The target was an acyltransferase from an unclassified Moorena, with the sequence: MRCTRCHIQTHPGSSITIGNGTRIHTRSEVKGDVAIGNSVCCAANVFISSGRHMYDYVPELTINEQDQKYLEDHGKNYSNPIVISDNCWLGINVVVTEGITIGSGCVIGANTVATKNIPPYSVAGGVPAKVLKKRLP

The starting binder was a 115-residue nanobody: EVQLVESGGGLVQTGDSLRLSCAASGSIDDINYMAWFRQAPGKQRELVARVLVNGNTRYADFAKVRFTISRDTAKQTVYLQMSSLRPEDTAVYYCAVGINRRIYWGQGTQVTVSS

Predicted complex (target, then binder):
């Protein structure tokens, strides 16, 4: 794994694993409970976070108050694990949100926001991401 | 929809073993992970173990030595093998399944460990 000027942050009760041959370029962030496979190319400024703020937990409270109440009630901040499988290329400025899996061999176009699982060997793009076509093996 | 059927709980003695099972069915093509949580009376629900779709596992500190999570992908069933049970393991054990940013919960199965 190669990470230059990037931020990798885990919290108590979370883990980050990154496989062999994976490269994570400048300004990228990997936060929370995240598994990244082998031979993944993350371009610059990729954001991968298994957490989020609580906006729907106690809607009458402020966001920070909801986060605090969630922490008090559950003993930890919200996290929903992310898996990025082997042999993926994540373009510049890609965002991967909590609780999804990107299947093996995917190509994720620049500036994409992935909010749902992406099947293996897909080319995906957009906000929110959609599968544009399949790669052939 | 998603259905989770838990089984394997019961009353056992200190030092005994139990195996919990949770079968998932319904709209389950996109499972991201399967997990076991537990909640003792008056305490917060806490992770016991989870297994990601790629097979990666994670255990709470109290579970690392004594418990094993495993998944049968053909049956879409997750297991928790619990060994060397102690009274402090007494709790309701819940199955959890993550699918496309959603977390689905089973109804829970009681495990009671007597002295």
């Amino acid at each position: 794994m190669r990470c230059t000027r990037c931020h990798i942050q885990t919290h108590p009760g979370s883990s980050i694993t990154i496989g062999n041959g994976t490269r994570i370029h400048t300004r990228s962030e990997v936060k929370g409970d995240v598994a990244i496979g082998n031979s993944v190319c993350c371009a610059a400024n990729v954001f991968i976070s298994s957490g989020r703020h609580m906006y729907d937990y106690v809607p009458e409270l402020t966001i920070n108050e909801q986060d605090q109440k969630y922490l008090e009630d559950h003993g930890k901040n919200y996290s929903n694990p992310i898996v990025i499988s082997d042999n993926c290329w994540l373009g510049i400025n890609v965002v991967v949100t909590e609780g999804i899996t990107i299947g093996s061999g995917c190509v994720i176009g620049a500036n994409t926001v992935a909010t749902k699982n992406i099947p293996p060997y897909s080319v995906a793009g957009g906000v929110p991401a959609k599968v544009l076509k399949k790669r052939l093996p | 929809e998603v259905q989770l059927v838990e089984s394997g709980g019961g009353l056992v003695q200190t030092g005994d073993s139990l195996r919990l099972s949770c079968a998932a069915s319904g709209s389950i093509d996109d499972i991201n992970y399967m997990a076991w949580f537990r909640q003792a009376p008056g305490k917060q629900r806490e992770l016991v173990a989870r297994v990601l779709v790629n097979g990666n596992t994670r255990y709470a500190d109290f579970a690392k030595v004594r418990f094993t999570i495993s998944r049968d992908t053909a049956k879409q069933t997750v297991y928790l093998q619990m060994s060397s049970l102690r009274p402090e393991d007494t709790a309701v054990y819940y199955c959890a399944v993550g699918i496309n940013r959603r977390i689905y919960w089973g109804q829970g199965t009681q495990v009671t460990v007597s002295s």

The site spanned strands and loops of the target. Its Pro81, Val83, Ile100 and Thr101 offered a largely nonpolar surface to CDR1 and CDR2, while its Asn80, Glu98, Gly99 and the loop from Thr115 to Asn117 met CDR3. Target Gly13, Ser14 and Asp33 also faced CDR2, and the helix around target Asp73 met the binder's framework at Gln44. Both chains are numbered sequentially, without an antibody numbering scheme.

All structures and binding effects described here were computed, and none was measured. Each variant was made from the best design so far, called the parent, and compared with it.

Replacing Tyr33 with Phe and Arg50 with Gly was expected to give a much weaker binder. In the parent, Tyr33 hydrogen-bonded to target Asn80 and lay against Pro81, and Arg50 formed a salt bridge with target Asp33. Neither new residue could supply those polar bonds, but the variant could not be placed reliably on the target, so the cause remained open.

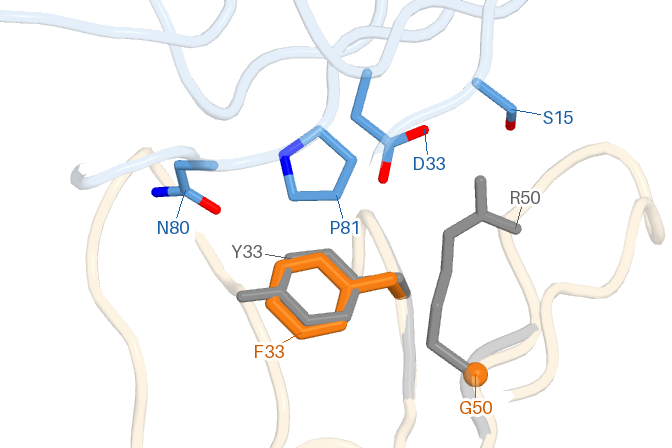
Tyr33 to Phe and Arg50 to Gly are overlaid on the parent's pose, with old side chains gray, new ones orange, and target Ser15, Asp33, Asn80 and Pro81 blue. These views use one predicted model apiece and draw its polar contacts as dashes; the discussion ignores those that don't recur across predictions.

With Arg50 to Asn alone, predicted binding was about the same. Asn50 gave up the salt bridge and only grazed target Pro81. However, binder Arg58 released its hydrogen bonds to target Gly13 and Ser14 and paired with Asp33 instead, which may have offset the loss. The parent was retained.

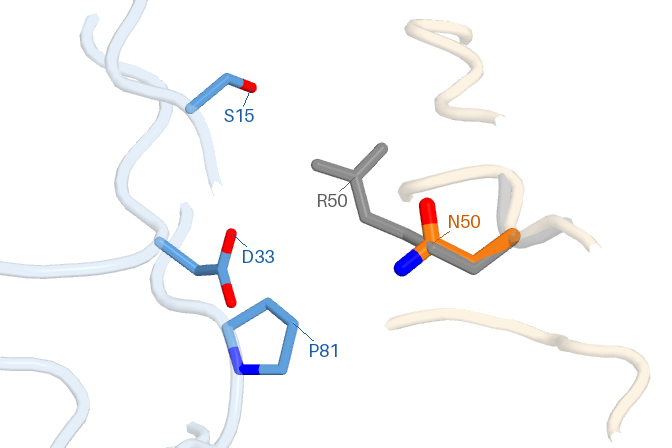
Arg50 to Asn is shown with target Ser15, Asp33 and Pro81.

Arg101 to Tyr left the expected binding strength essentially unchanged. The salt bridge to target Glu98 and the packing against Ile100 and Thr115 gave way to contact with Lys116. Backbone hydrogen bonds to target Asn80 and Gly99 survived, suggesting that another large side chain could serve here. The replacement was not kept.

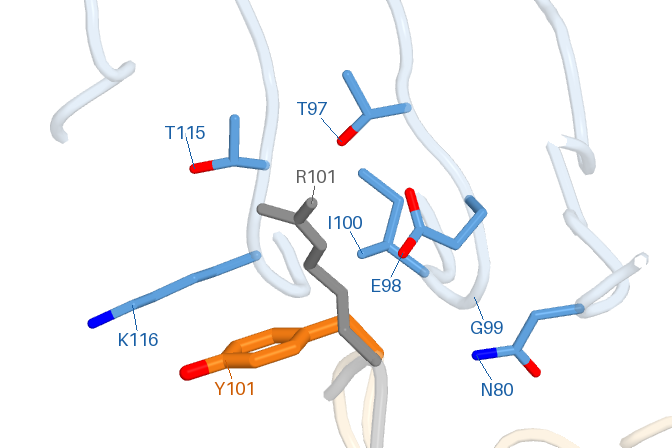
Arg101 to Tyr is shown with target Asn80, Glu98, Gly99 and Lys116.

A variant combining Tyr33 to Met with Arg58 to Ala was expected to bind about as well as the parent. Met33 still rested on target Pro81 but made no bond to Asn80, and Ala58 lost the bonds to the target backbone at Gly13 and Ser14. Those bonds appeared dispensable, or were offset by gains such as one between binder Arg50 and target Ser15. The parent stayed.

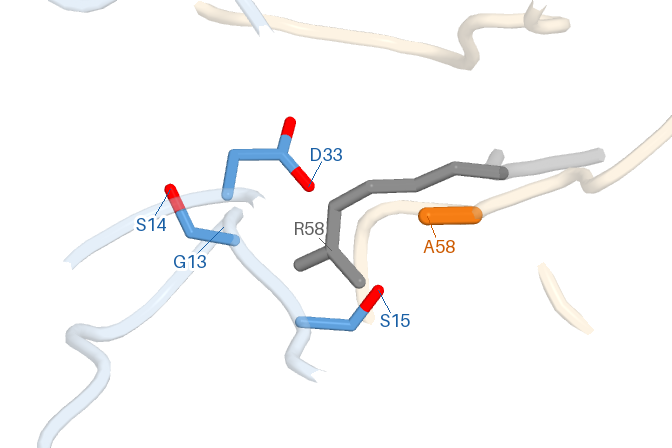
Arg58 to Ala is shown beside target Gly13, Ser14, Ser15 and Asp33.

Tyr33 to Arg together with Ile103 to Val was predicted to make a far weaker binder. Both original residues had touched target Asn80. No dependable model of the new complex emerged, and this variant alone could not separate the two effects.

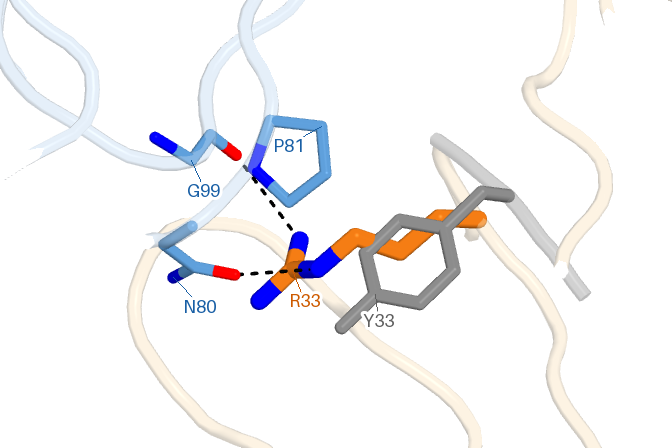
Tyr33 to Arg is shown with target Asn80, Pro81 and Gly99.

The single replacement Ile103 to Leu was expected to yield a weaker binder. Ile103 had packed against target Asn80, whereas leucine found no lasting contact. Because the two are equal in size, the position of the branch probably mattered.

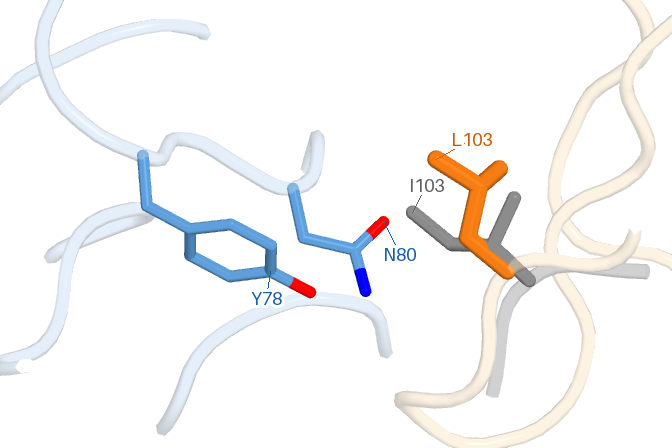
Ile103 to Leu is shown near target Tyr78 and Asn80.

On its own, Tyr33 to Arg was expected to produce a much weaker binder. Again no trustworthy pose was found, so this replacement sufficed without a change at binder position 103. A plausible reason was that a flexible, charged side chain suited the nonpolar ring of target Pro81 less well than tyrosine or methionine did.

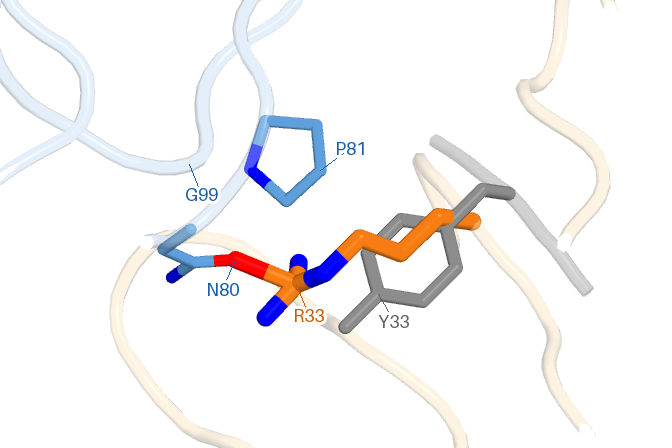
Target Asn80, Pro81 and Gly99 are drawn around Tyr33 to Arg.

The variant carrying Asn100 to Asp and Arg101 to Gly was expected to be a weaker binder. Asp100 preserved the contacts with target Lys116 and Asn117. Gly101 kept its backbone bonds but had no side chain to reach target Glu98, Ile100 or Thr115. That loss was a possible cause, although the new negative charge could also have contributed.

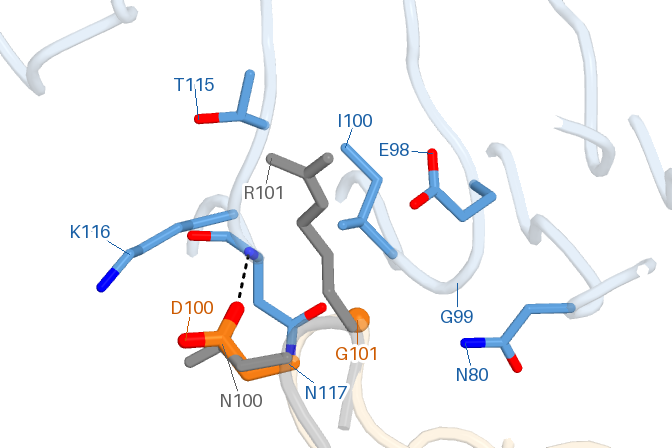
Asn100 to Asp and Arg101 to Gly are shown with target Glu98, Ile100, Thr115, Lys116 and Asn117.

Pairing Arg50 to Phe with Asn100 to Thr led to a far weaker predicted binder. The parent residues had engaged target Asp33 and the Lys116–Asn117 segment, respectively. Phenylalanine could not form a salt bridge, but the modelled placement was too uncertain to assign the loss to either replacement.

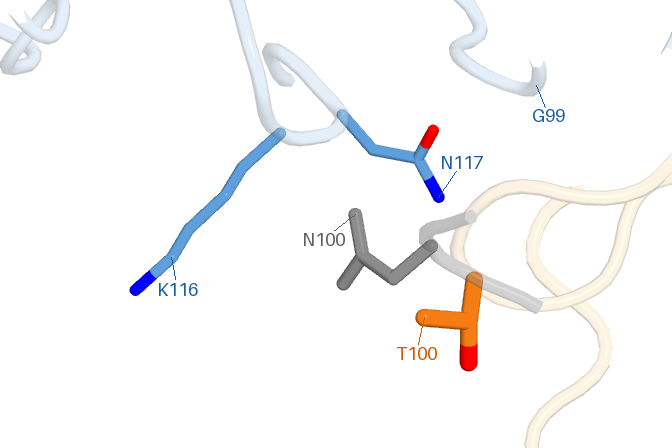
Asn100 to Thr is shown with target Gly99, Lys116 and Asn117.

When Tyr33 to Arg was joined by Asn100 to Gln, the design was expected to be a much weaker binder. Its contacts could not be established. Since Arg33 alone had done similar harm, little could be learned about how the longer amide suited target Lys116 and Asn117.

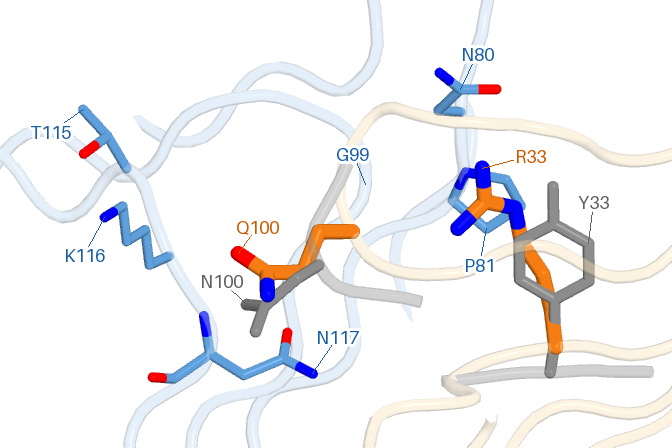
Tyr33 to Arg and Asn100 to Gln are shown with target Asn80, Pro81, Lys116 and Asn117.

Val53 to Ile with Arg101 to Lys made no appreciable difference to predicted binding. Lys101 retained arginine's contacts and added hydrogen bonds to target Thr97 and the Glu98 backbone. Ile53 stayed on target Val83 but lost Thr101. A gain and a loss may have cancelled, and the starting design remained the parent.

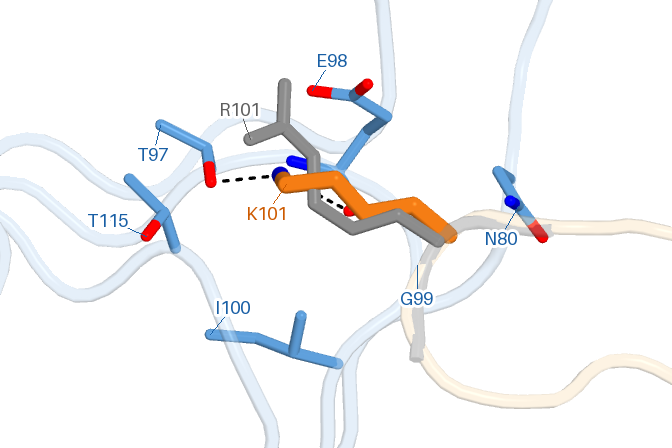
Arg101 to Lys is shown with target Thr97, Glu98, Ile100 and Thr115.

Combining Tyr33 to Phe with Arg101 to Lys was expected to give a stronger binder. Phe33 kept a ring against target Pro81, without the hydroxyl that had bonded to Asn80. Lys101 again held the salt bridge with target Glu98 and bonded to its backbone and to Thr97, suggesting that a compact charged tip suited this loop. Neither replacement was tested alone, and both passed into the new parent.

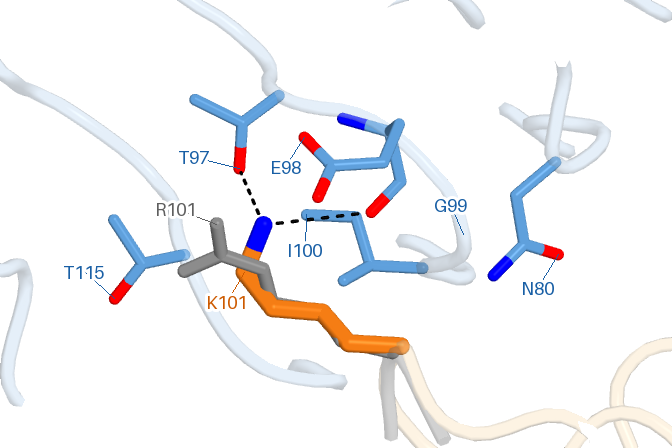
Target Asn80, Thr97, Glu98 and Gly99 are drawn around Arg101 to Lys.

With Asp30 to Met and Arg58 to Lys, the next variant was expected to be a stronger binder. Met30 kept the backbone bond to target Asn117 and added packing against that residue and Thr101. Lys58 kept the bond to target Gly13, lost the packing on Gly13 and Ser14, and formed a salt bridge with Asp33. Either the nonpolar contact or the charge pairing could have helped, and both replacements were carried forward.

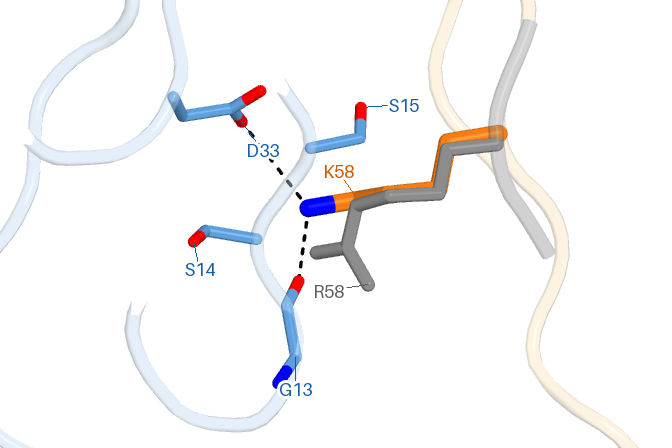
Arg58 to Lys is shown with target Gly13, Ser14, Ser15 and Asp33.

Val53 to Phe was predicted to make a stronger binder. The ring touched target Val83 and Thr101, as valine had, but presumably covered them more fully. Binder Met30 also gained contact with target Ile118. This variant became the parent.

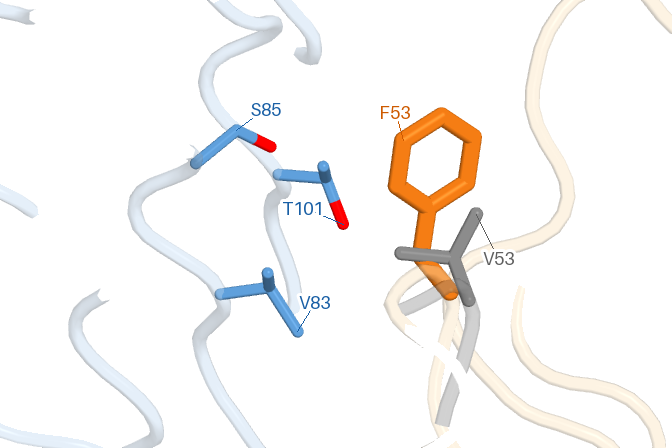
Val53 to Phe is shown with target Val83, Ser85 and Thr101.

Asn54 to Tyr plus Ile103 to Thr was expected to yield a far weaker binder. Tyr54 reached beyond target Val83 to Gly37, Ser85 and Asp86, hydrogen-bonding to the last, while Thr103 lost hold of target Asn80. Binder Asn32 also lost its contacts with target Gly99, Ile100 and Asn117. The new contacts apparently did not make up for those disturbed.

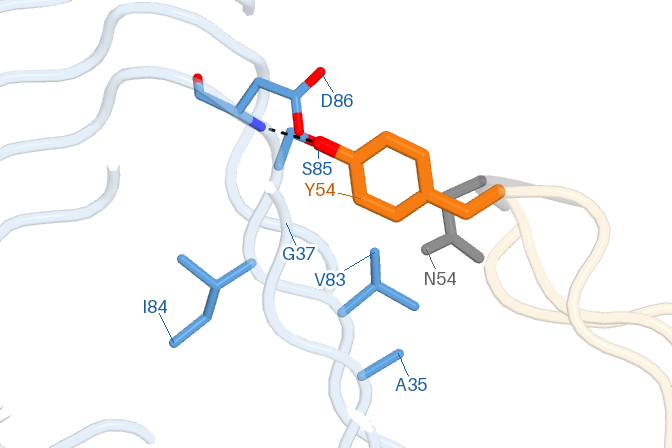
Asn54 to Tyr is shown with target Gly37, Val83, Ser85 and Asp86.

The variant with Met30 to Asp and Lys58 to Arg was expected to be a much weaker binder. Restoring these starting residues removed the packing of binder position 30 against target Thr101, Asn117 and Ile118, along with the salt bridge from position 58 to target Asp33. This supported the value of the pair without separating its members.

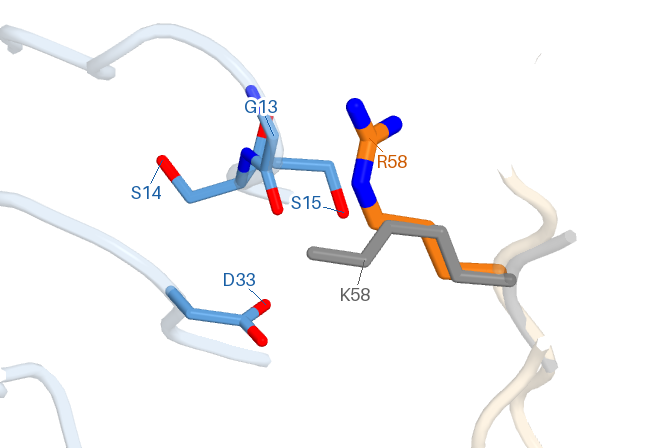
Lys58 to Arg is shown with target Gly13, Ser14, Ser15 and Asp33.

For Leu52 to Ile with Asn54 to Ser, the prediction was a weaker binder. Ile52 still lay against target Pro81 and Val83, but the shorter Ser54 only brushed Ala35 and Val83. Binder Asn32 traded its hydrogen bonds to target Gly99 and Asn117 for others to the Pro81 and Ile100 backbone, suggesting a less favorable seating.

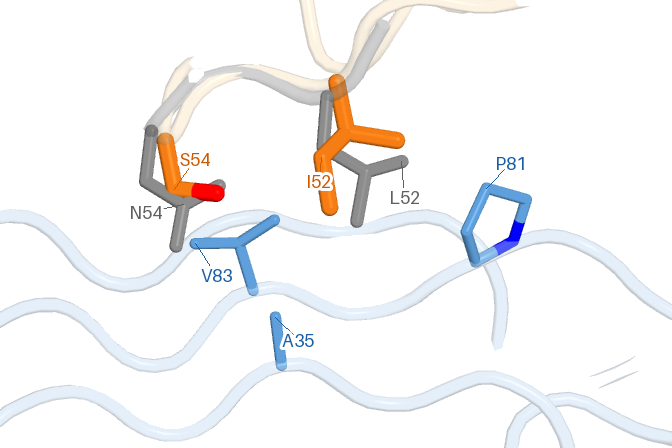
Leu52 to Ile and Asn54 to Ser are shown with target Ala35, Pro81 and Val83.

The best design overall carried Asp30 to Met, Tyr33 to Phe, Val53 to Phe, Arg58 to Lys and Arg101 to Lys. Its interface was modelled with confidence, and it was expected to be a far stronger binder than the starting nanobody.

Its sequence was: EVQLVESGGGLVQTGDSLRLSCAASGSIDMINFMAWFRQAPGKQRELVARVLFNGNTKYADFAKVRFTISRDTAKQTVYLQMSSLRPEDTAVYYCAVGINKRIYWGQGTQVTVSS

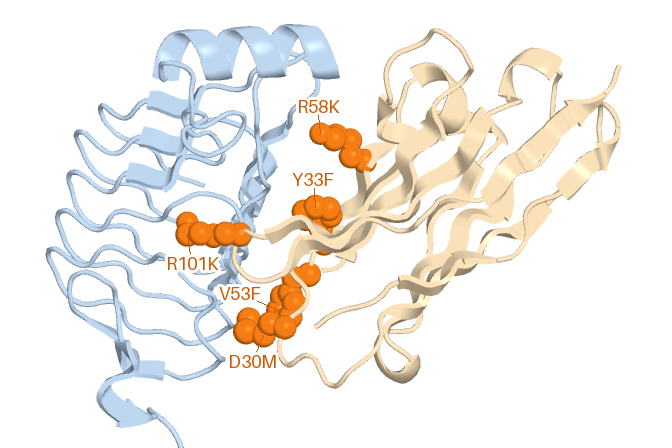
The final complex is shown with the target pale blue, the binder pale orange and the side chains that differ from the start as orange spheres.

Taken together, the predictions favored nonpolar cover over target Pro81, Val83 and Thr101, supplied by binder Met30, Phe33, Leu52 and Phe53. Of the retained replacements, only Phe53 was shown to help on its own. They also favored positive side chains at the acidic residues, with binder Arg50 and Lys58 at target Asp33 and binder Lys101 at target Glu98, although Asn50 and Tyr101 were each tolerated. Every improved design kept the hydrogen bonds of binder Asn32 and Asn100, the backbone bonds of binder position 101, and Ile103 against target Asn80.

The predictions disfavored arginine at binder position 33 most clearly, and also leucine at 103. Evidence from paired replacements argued more tentatively against glycine at 101, glycine or phenylalanine at 50, and changes around position 54 that came with a rearrangement of the Asn32 hydrogen bonds.